# Side-chain swaps in a minibinder against a PTS EIIB domain

The target was a PTS EIIB type-2 domain-containing protein.

Target sequence: MKKVNILFVCGAGLGSSFACQMAAEDVLSKLGINAKLDHSDISSAVSVKPDIIITAQNFKSQFEKFSVDPKQTTIVYLRNIVSKLEIEEKITPVLREKGVLA

Starting minibinder: GDEQVQRIVEDISDIFVKVVERLGMRDEEAIRALLLSIIDNVLANRDDLSDEEKREIMRRLMEFFEEFARRRAQ

All structures here were predicted, and the effect of each swap was computed rather than measured.

## I8M

The I8M swap, in the binder's first helix, ranked worse than the start, which remained the running best. Isoleucine and methionine both only grazed target N80. Binder V42 lost its packing against N80, so the cost may have been indirect.

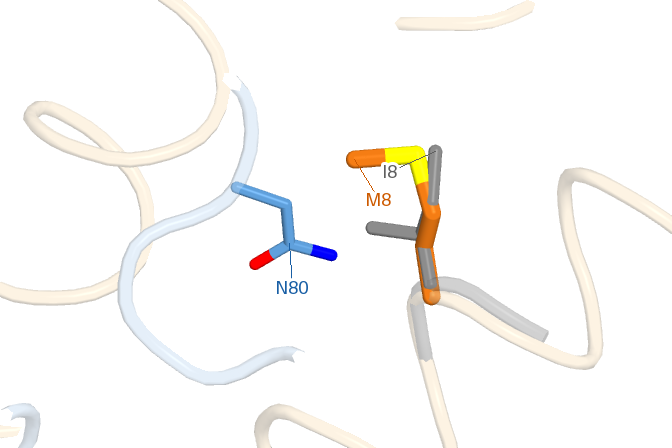
I8M beside target N80, with the old side chain in gray, the new one in orange and the target in blue. The close-ups each come from a single predicted structure, whose polar contacts are dashed; the text counts only contacts that most of the models share.

## S37E

S37E, in the second helix, was favored by the calculation and became the running best. Serine had hardly reached target S16. Glutamate packed against target G13, G15 and S16, hydrogen bonding to the G13 and S16 backbone and the S16 side chain. A target loop runs into a helix here, and the exposed backbone NH groups typical of such spots probably suited a carboxylate.

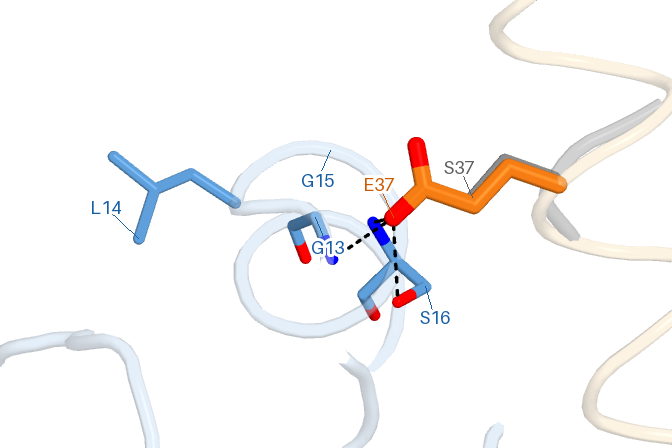
S37E with target G13, L14, G15 and S16.

## E28R

Reversing a second-helix charge with E28R left the ranking about the same, and the swap was not kept. Neither side chain made lasting contact with the target.

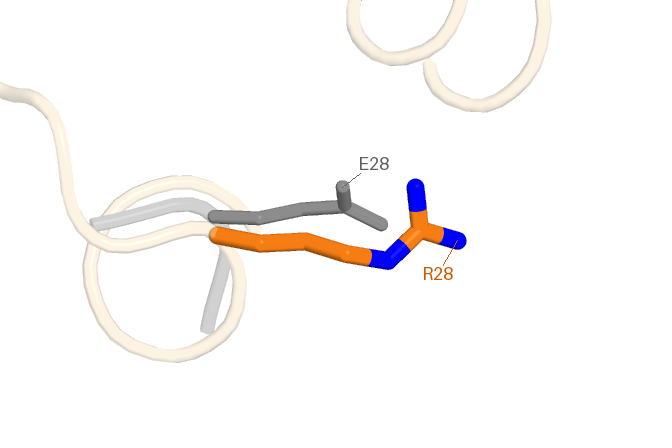
E28R, with no target residue near enough to draw.

## R22L and V42N

The design combining R22L and V42N ranked far worse. In the first helix, binder R22 had lain against target F18 and M22 and formed a salt bridge with E25. In the second, V42 had skimmed target residues R79 to V82. The variant could not be placed reliably on the target, leaving its contacts and each swap's share of the loss unknown.

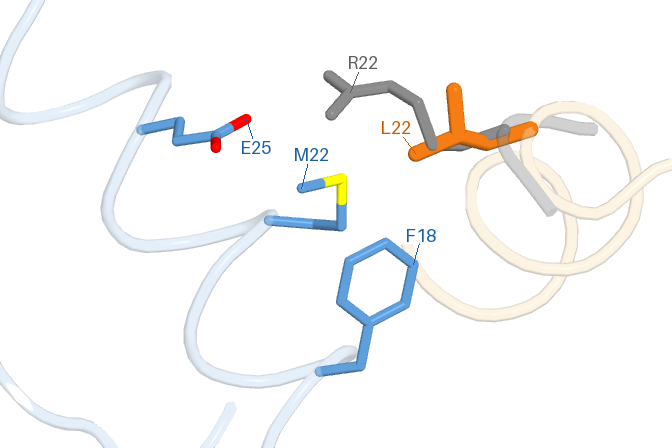
R22L with target F18, M22 and E25.

## A44V

A44V, in the second helix, made little difference in silico and was set aside. Valine rested against target N58, which alanine had only brushed. However, packing was lost between binder D11 and target V82 and between binder N41 and target I81, perhaps cancelling the gain.

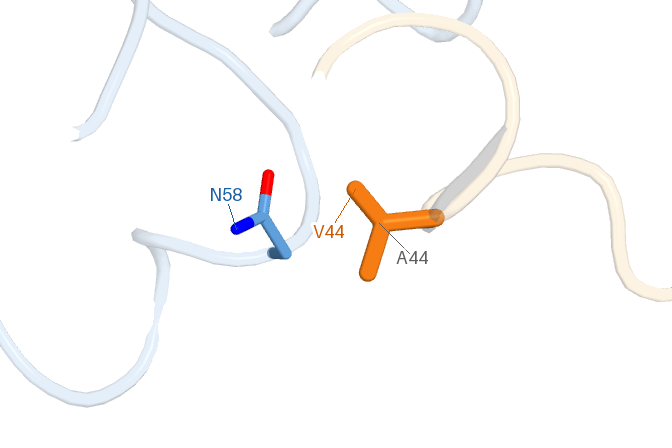
A44V next to target N58.

## E37S and N41M

With E37S and N41M, both in the second helix, the modelled interaction got weaker. Methionine packed against target C10, G11, F59 and I81 but gave up asparagine's hydrogen bond to target S16. Restoring serine at binder position 37 also removed the glutamate's hydrogen bonds, which alone could explain the decline.

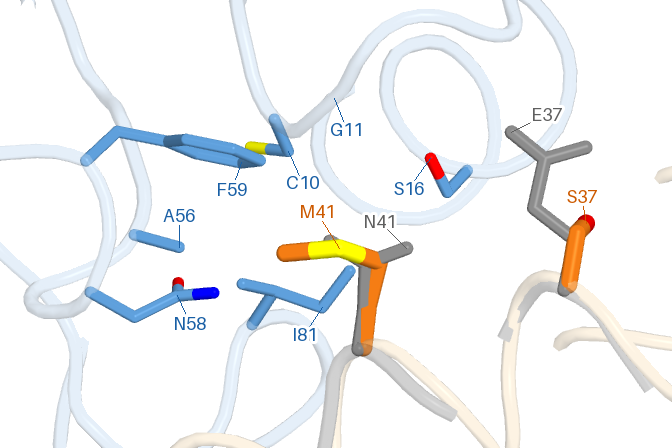
N41M and E37S with target residues including C10, G11, S16, F59 and I81.

## E37S and A44E

Pairing E37S with A44E underperformed the running best in silico. Binder E44 turned a glancing contact with target N58 into a hydrogen bond, but this apparently could not replace the hold that E37 had on target G13, G15 and S16.

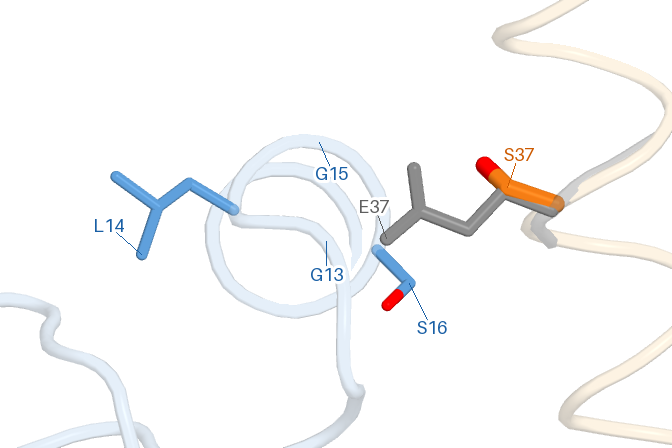
E37S beside target G13 through S16.

## I31M and D51E

I31M in the second helix and D51E in the third were together computed to be roughly neutral, and neither was retained. These positions had no stable contact with the target before or after.

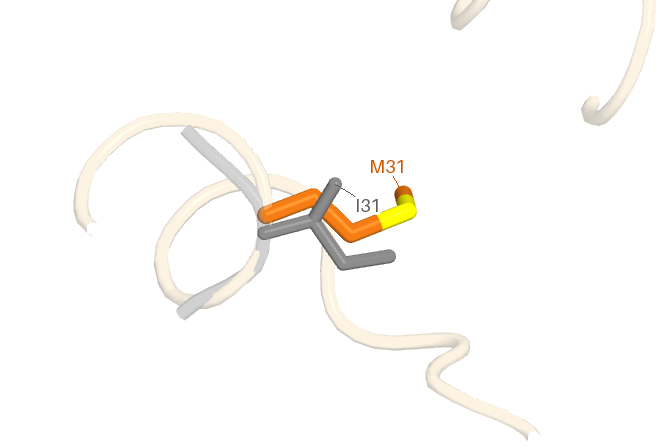
I31M, with no target residue within drawing range.

## D11Y

The first-helix swap D11Y was strongly disfavored by the calculation. Aspartate had hydrogen bonded to target N80 and packed against V82, whereas the tyrosine design yielded no trustworthy arrangement of the complex. The site may need a small polar group more than a bulky ring.

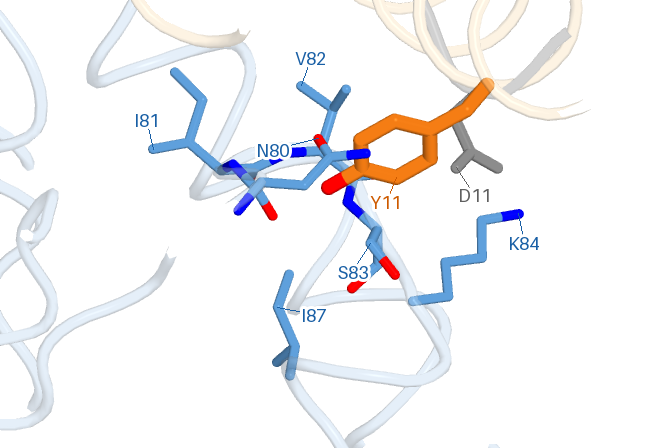
D11Y laid onto the earlier design's pose, with target N80 through K84 and I87.

## N41D and R55A

Together, N41D and R55A ranked better, joining S37E in the running best. Aspartate kept the hydrogen bond to target S16 and packed against target G11 in place of I81. Binder V42 now met target I81, and the backbone of binder E37 gained a hydrogen bond to S16.

Position 55, in the third helix, had no steady target contact either way. Another carboxylate near the target's glycine-rich loop is a plausible explanation, but neither swap was tested alone.

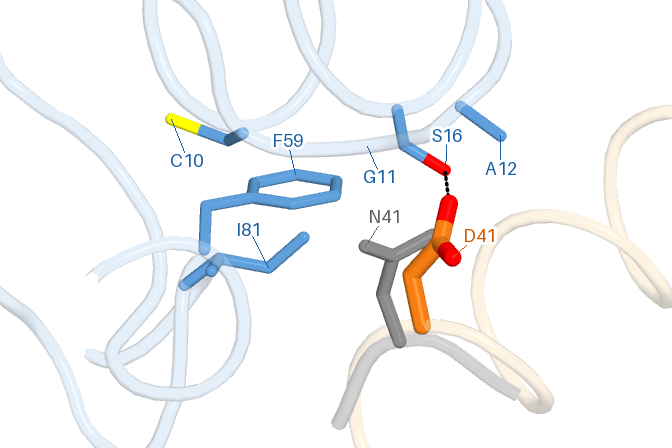
N41D with target C10, G11, A12, S16, F59 and I81.

## D11H and R46D

The combination of D11H and R46D was computed to be unfavorable. In the loop after the binder's second helix, R46D removed a positive charge near target R79, and binder D47 gained a salt bridge to that arginine. But histidine lost the hydrogen bond to target N80, and binder N45 lost one to target N58. Those losses may have outweighed the improved charge match.

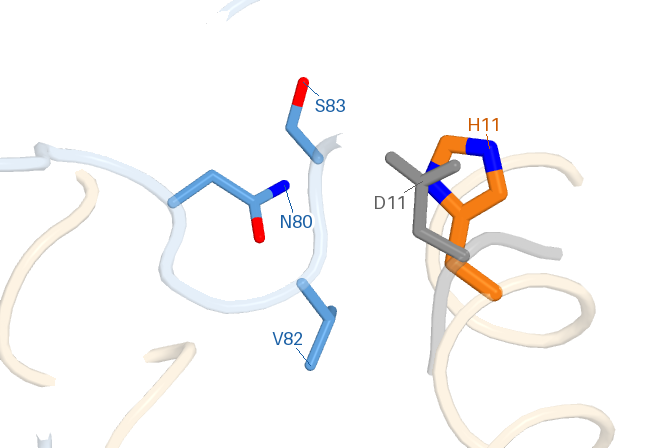
D11H near target N80, V82 and S83.

## E37T and N45Q

A design carrying E37T and N45Q ranked worse. Threonine, short and uncharged, scarcely reached target S16 and made none of glutamate's hydrogen bonds. At the end of the second helix, glutamine still packed against target N58 and R79 but traded hydrogen bonding with N58 for the Q57 backbone. Either swap could have contributed.

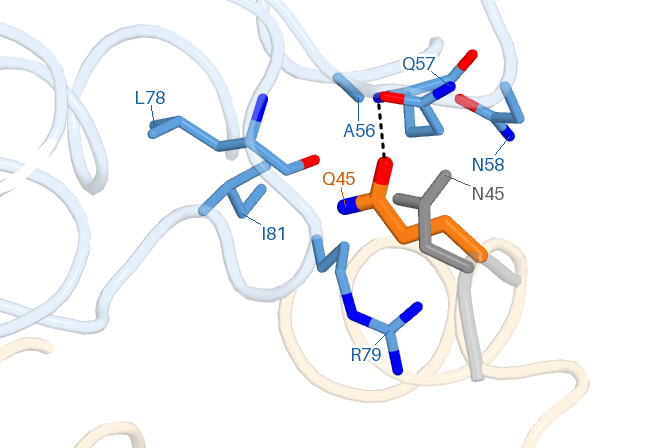
N45Q with target residues including Q57, N58 and R79.

## I15V and R22E

Two first-helix swaps, I15V and R22E, ranked about level with the running best and were not adopted. Valine preserved isoleucine's contacts with target A19, M22, A23 and V82. Glutamate lost the salt bridge to target E25 yet still lay against F18 and M22, suggesting that packing mattered more than charge there.

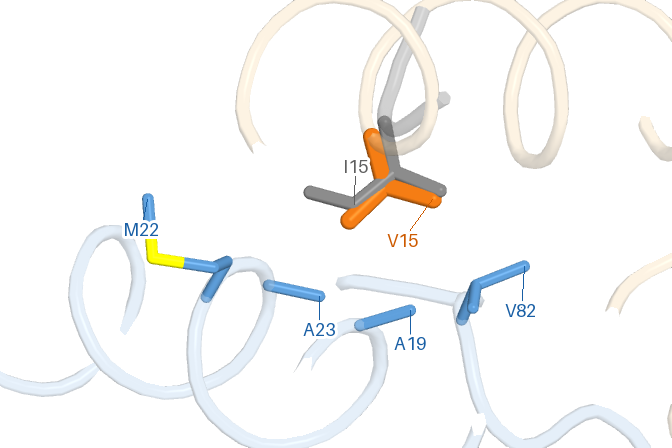
I15V among target A19, M22, A23 and V82.

## N45L

N45L weakened the modelled interaction. Leucine fitted against target A56, Q57, N58 and R79, but its hydrocarbon side chain could not reproduce asparagine's hydrogen bonds to the N58 backbone and side chain. Broader packing seemed a poor substitute for that polar pairing.

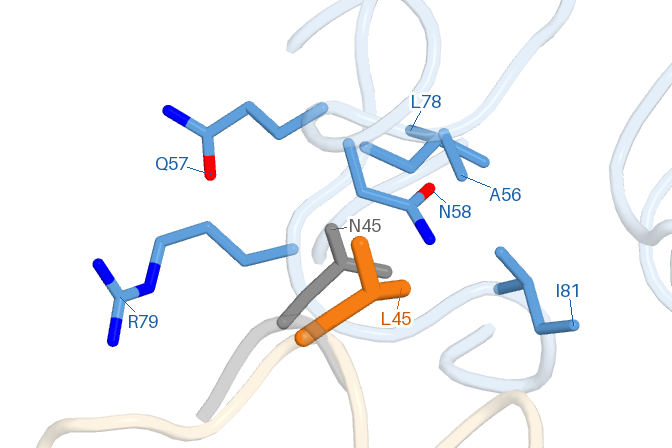
N45L with target residues including A56, Q57, N58 and R79.

## I12H

In the first helix, I12H underperformed by a wide margin in silico. Both residues only brushed target V82, so direct contacts did not explain the drop. Binder D11 lost its hydrogen bond to target N80, and binder I15 lost contact with target M22, hinting that the more polar ring disturbed how the helix sat.

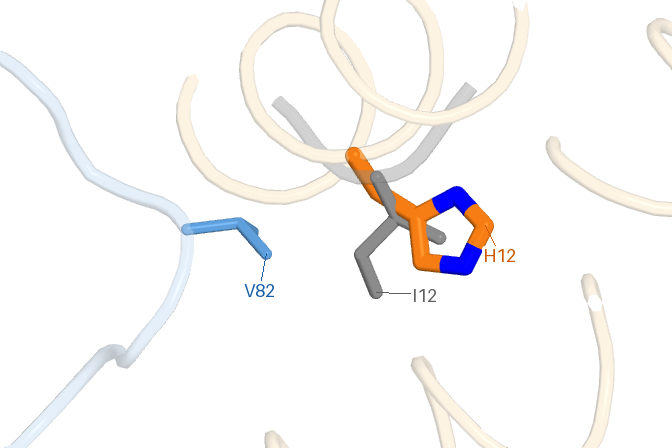
I12H beside target V82.

## E37Y

The calculation heavily disfavored E37Y. Tyrosine only grazed target S16, abandoning glutamate's hydrogen bonds to G15 and S16. Binder D41 and V42 also lost their packing on target G11 and I81, respectively, and binder N45 lost a hydrogen bond to target N58. A large neutral ring probably could not sit where the carboxylate had.

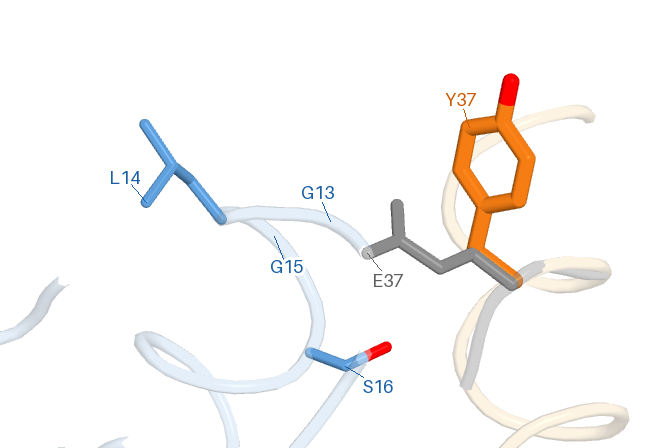
E37Y with target G13, L14, G15 and S16.

## R46Y

The loop swap R46Y outperformed the running best in silico and was kept. Arginine had placed a positive charge close to target R79, while tyrosine packed against R79 and N80. Binder N45 also gained hydrogen bonds with R79. Relief of repulsion and the ring's flat packing surface may both have helped.

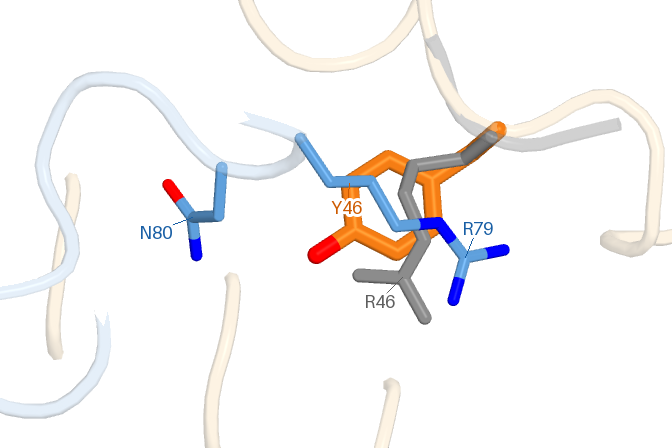
R46Y against target R79 and N80.

## The final design and what the predictions favor

The best design overall carried S37E, N41D, R46Y and R55A. It ranked far better than the start, and its interface was predicted with confidence.

Final sequence: GDEQVQRIVEDISDIFVKVVERLGMRDEEAIRALLLEIIDDVLANYDDLSDEEKAEIMRRLMEFFEEFARRRAQ

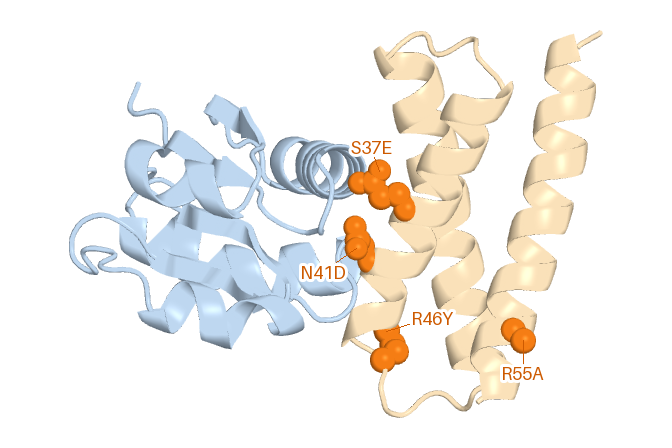
The final complex, with the target in pale blue, the binder in pale orange and the changed side chains as orange spheres.

The predictions favored acidic side chains facing the target's G11 to S16 stretch. Glutamate at binder position 37 had the clearest support, while aspartate at 41 was tested only alongside R55A. Near target N58 and R79, the preferred binder had a hydrogen-bonding asparagine at 45 and tyrosine at 46, with D48 supplying a salt bridge.

Along the first helix, the calculation favored keeping D11 to hydrogen bond with target N80, and I12 beside it. Binder I15, V19, R22, L23 and I38 covered the largely hydrophobic surface of target F18, A19, M22, A23 and V82, and binder K18 paired with target D26. Of these, only 15 and 22 were varied, and they tolerated a joint swap that preserved their packing.

The predictions argued against rings at 11, histidine at 12, methionine at 8, short or aromatic replacements for E37, leucine at 45, and R22L combined with V42N. Designs that changed only positions with no steady target contact made little computed difference.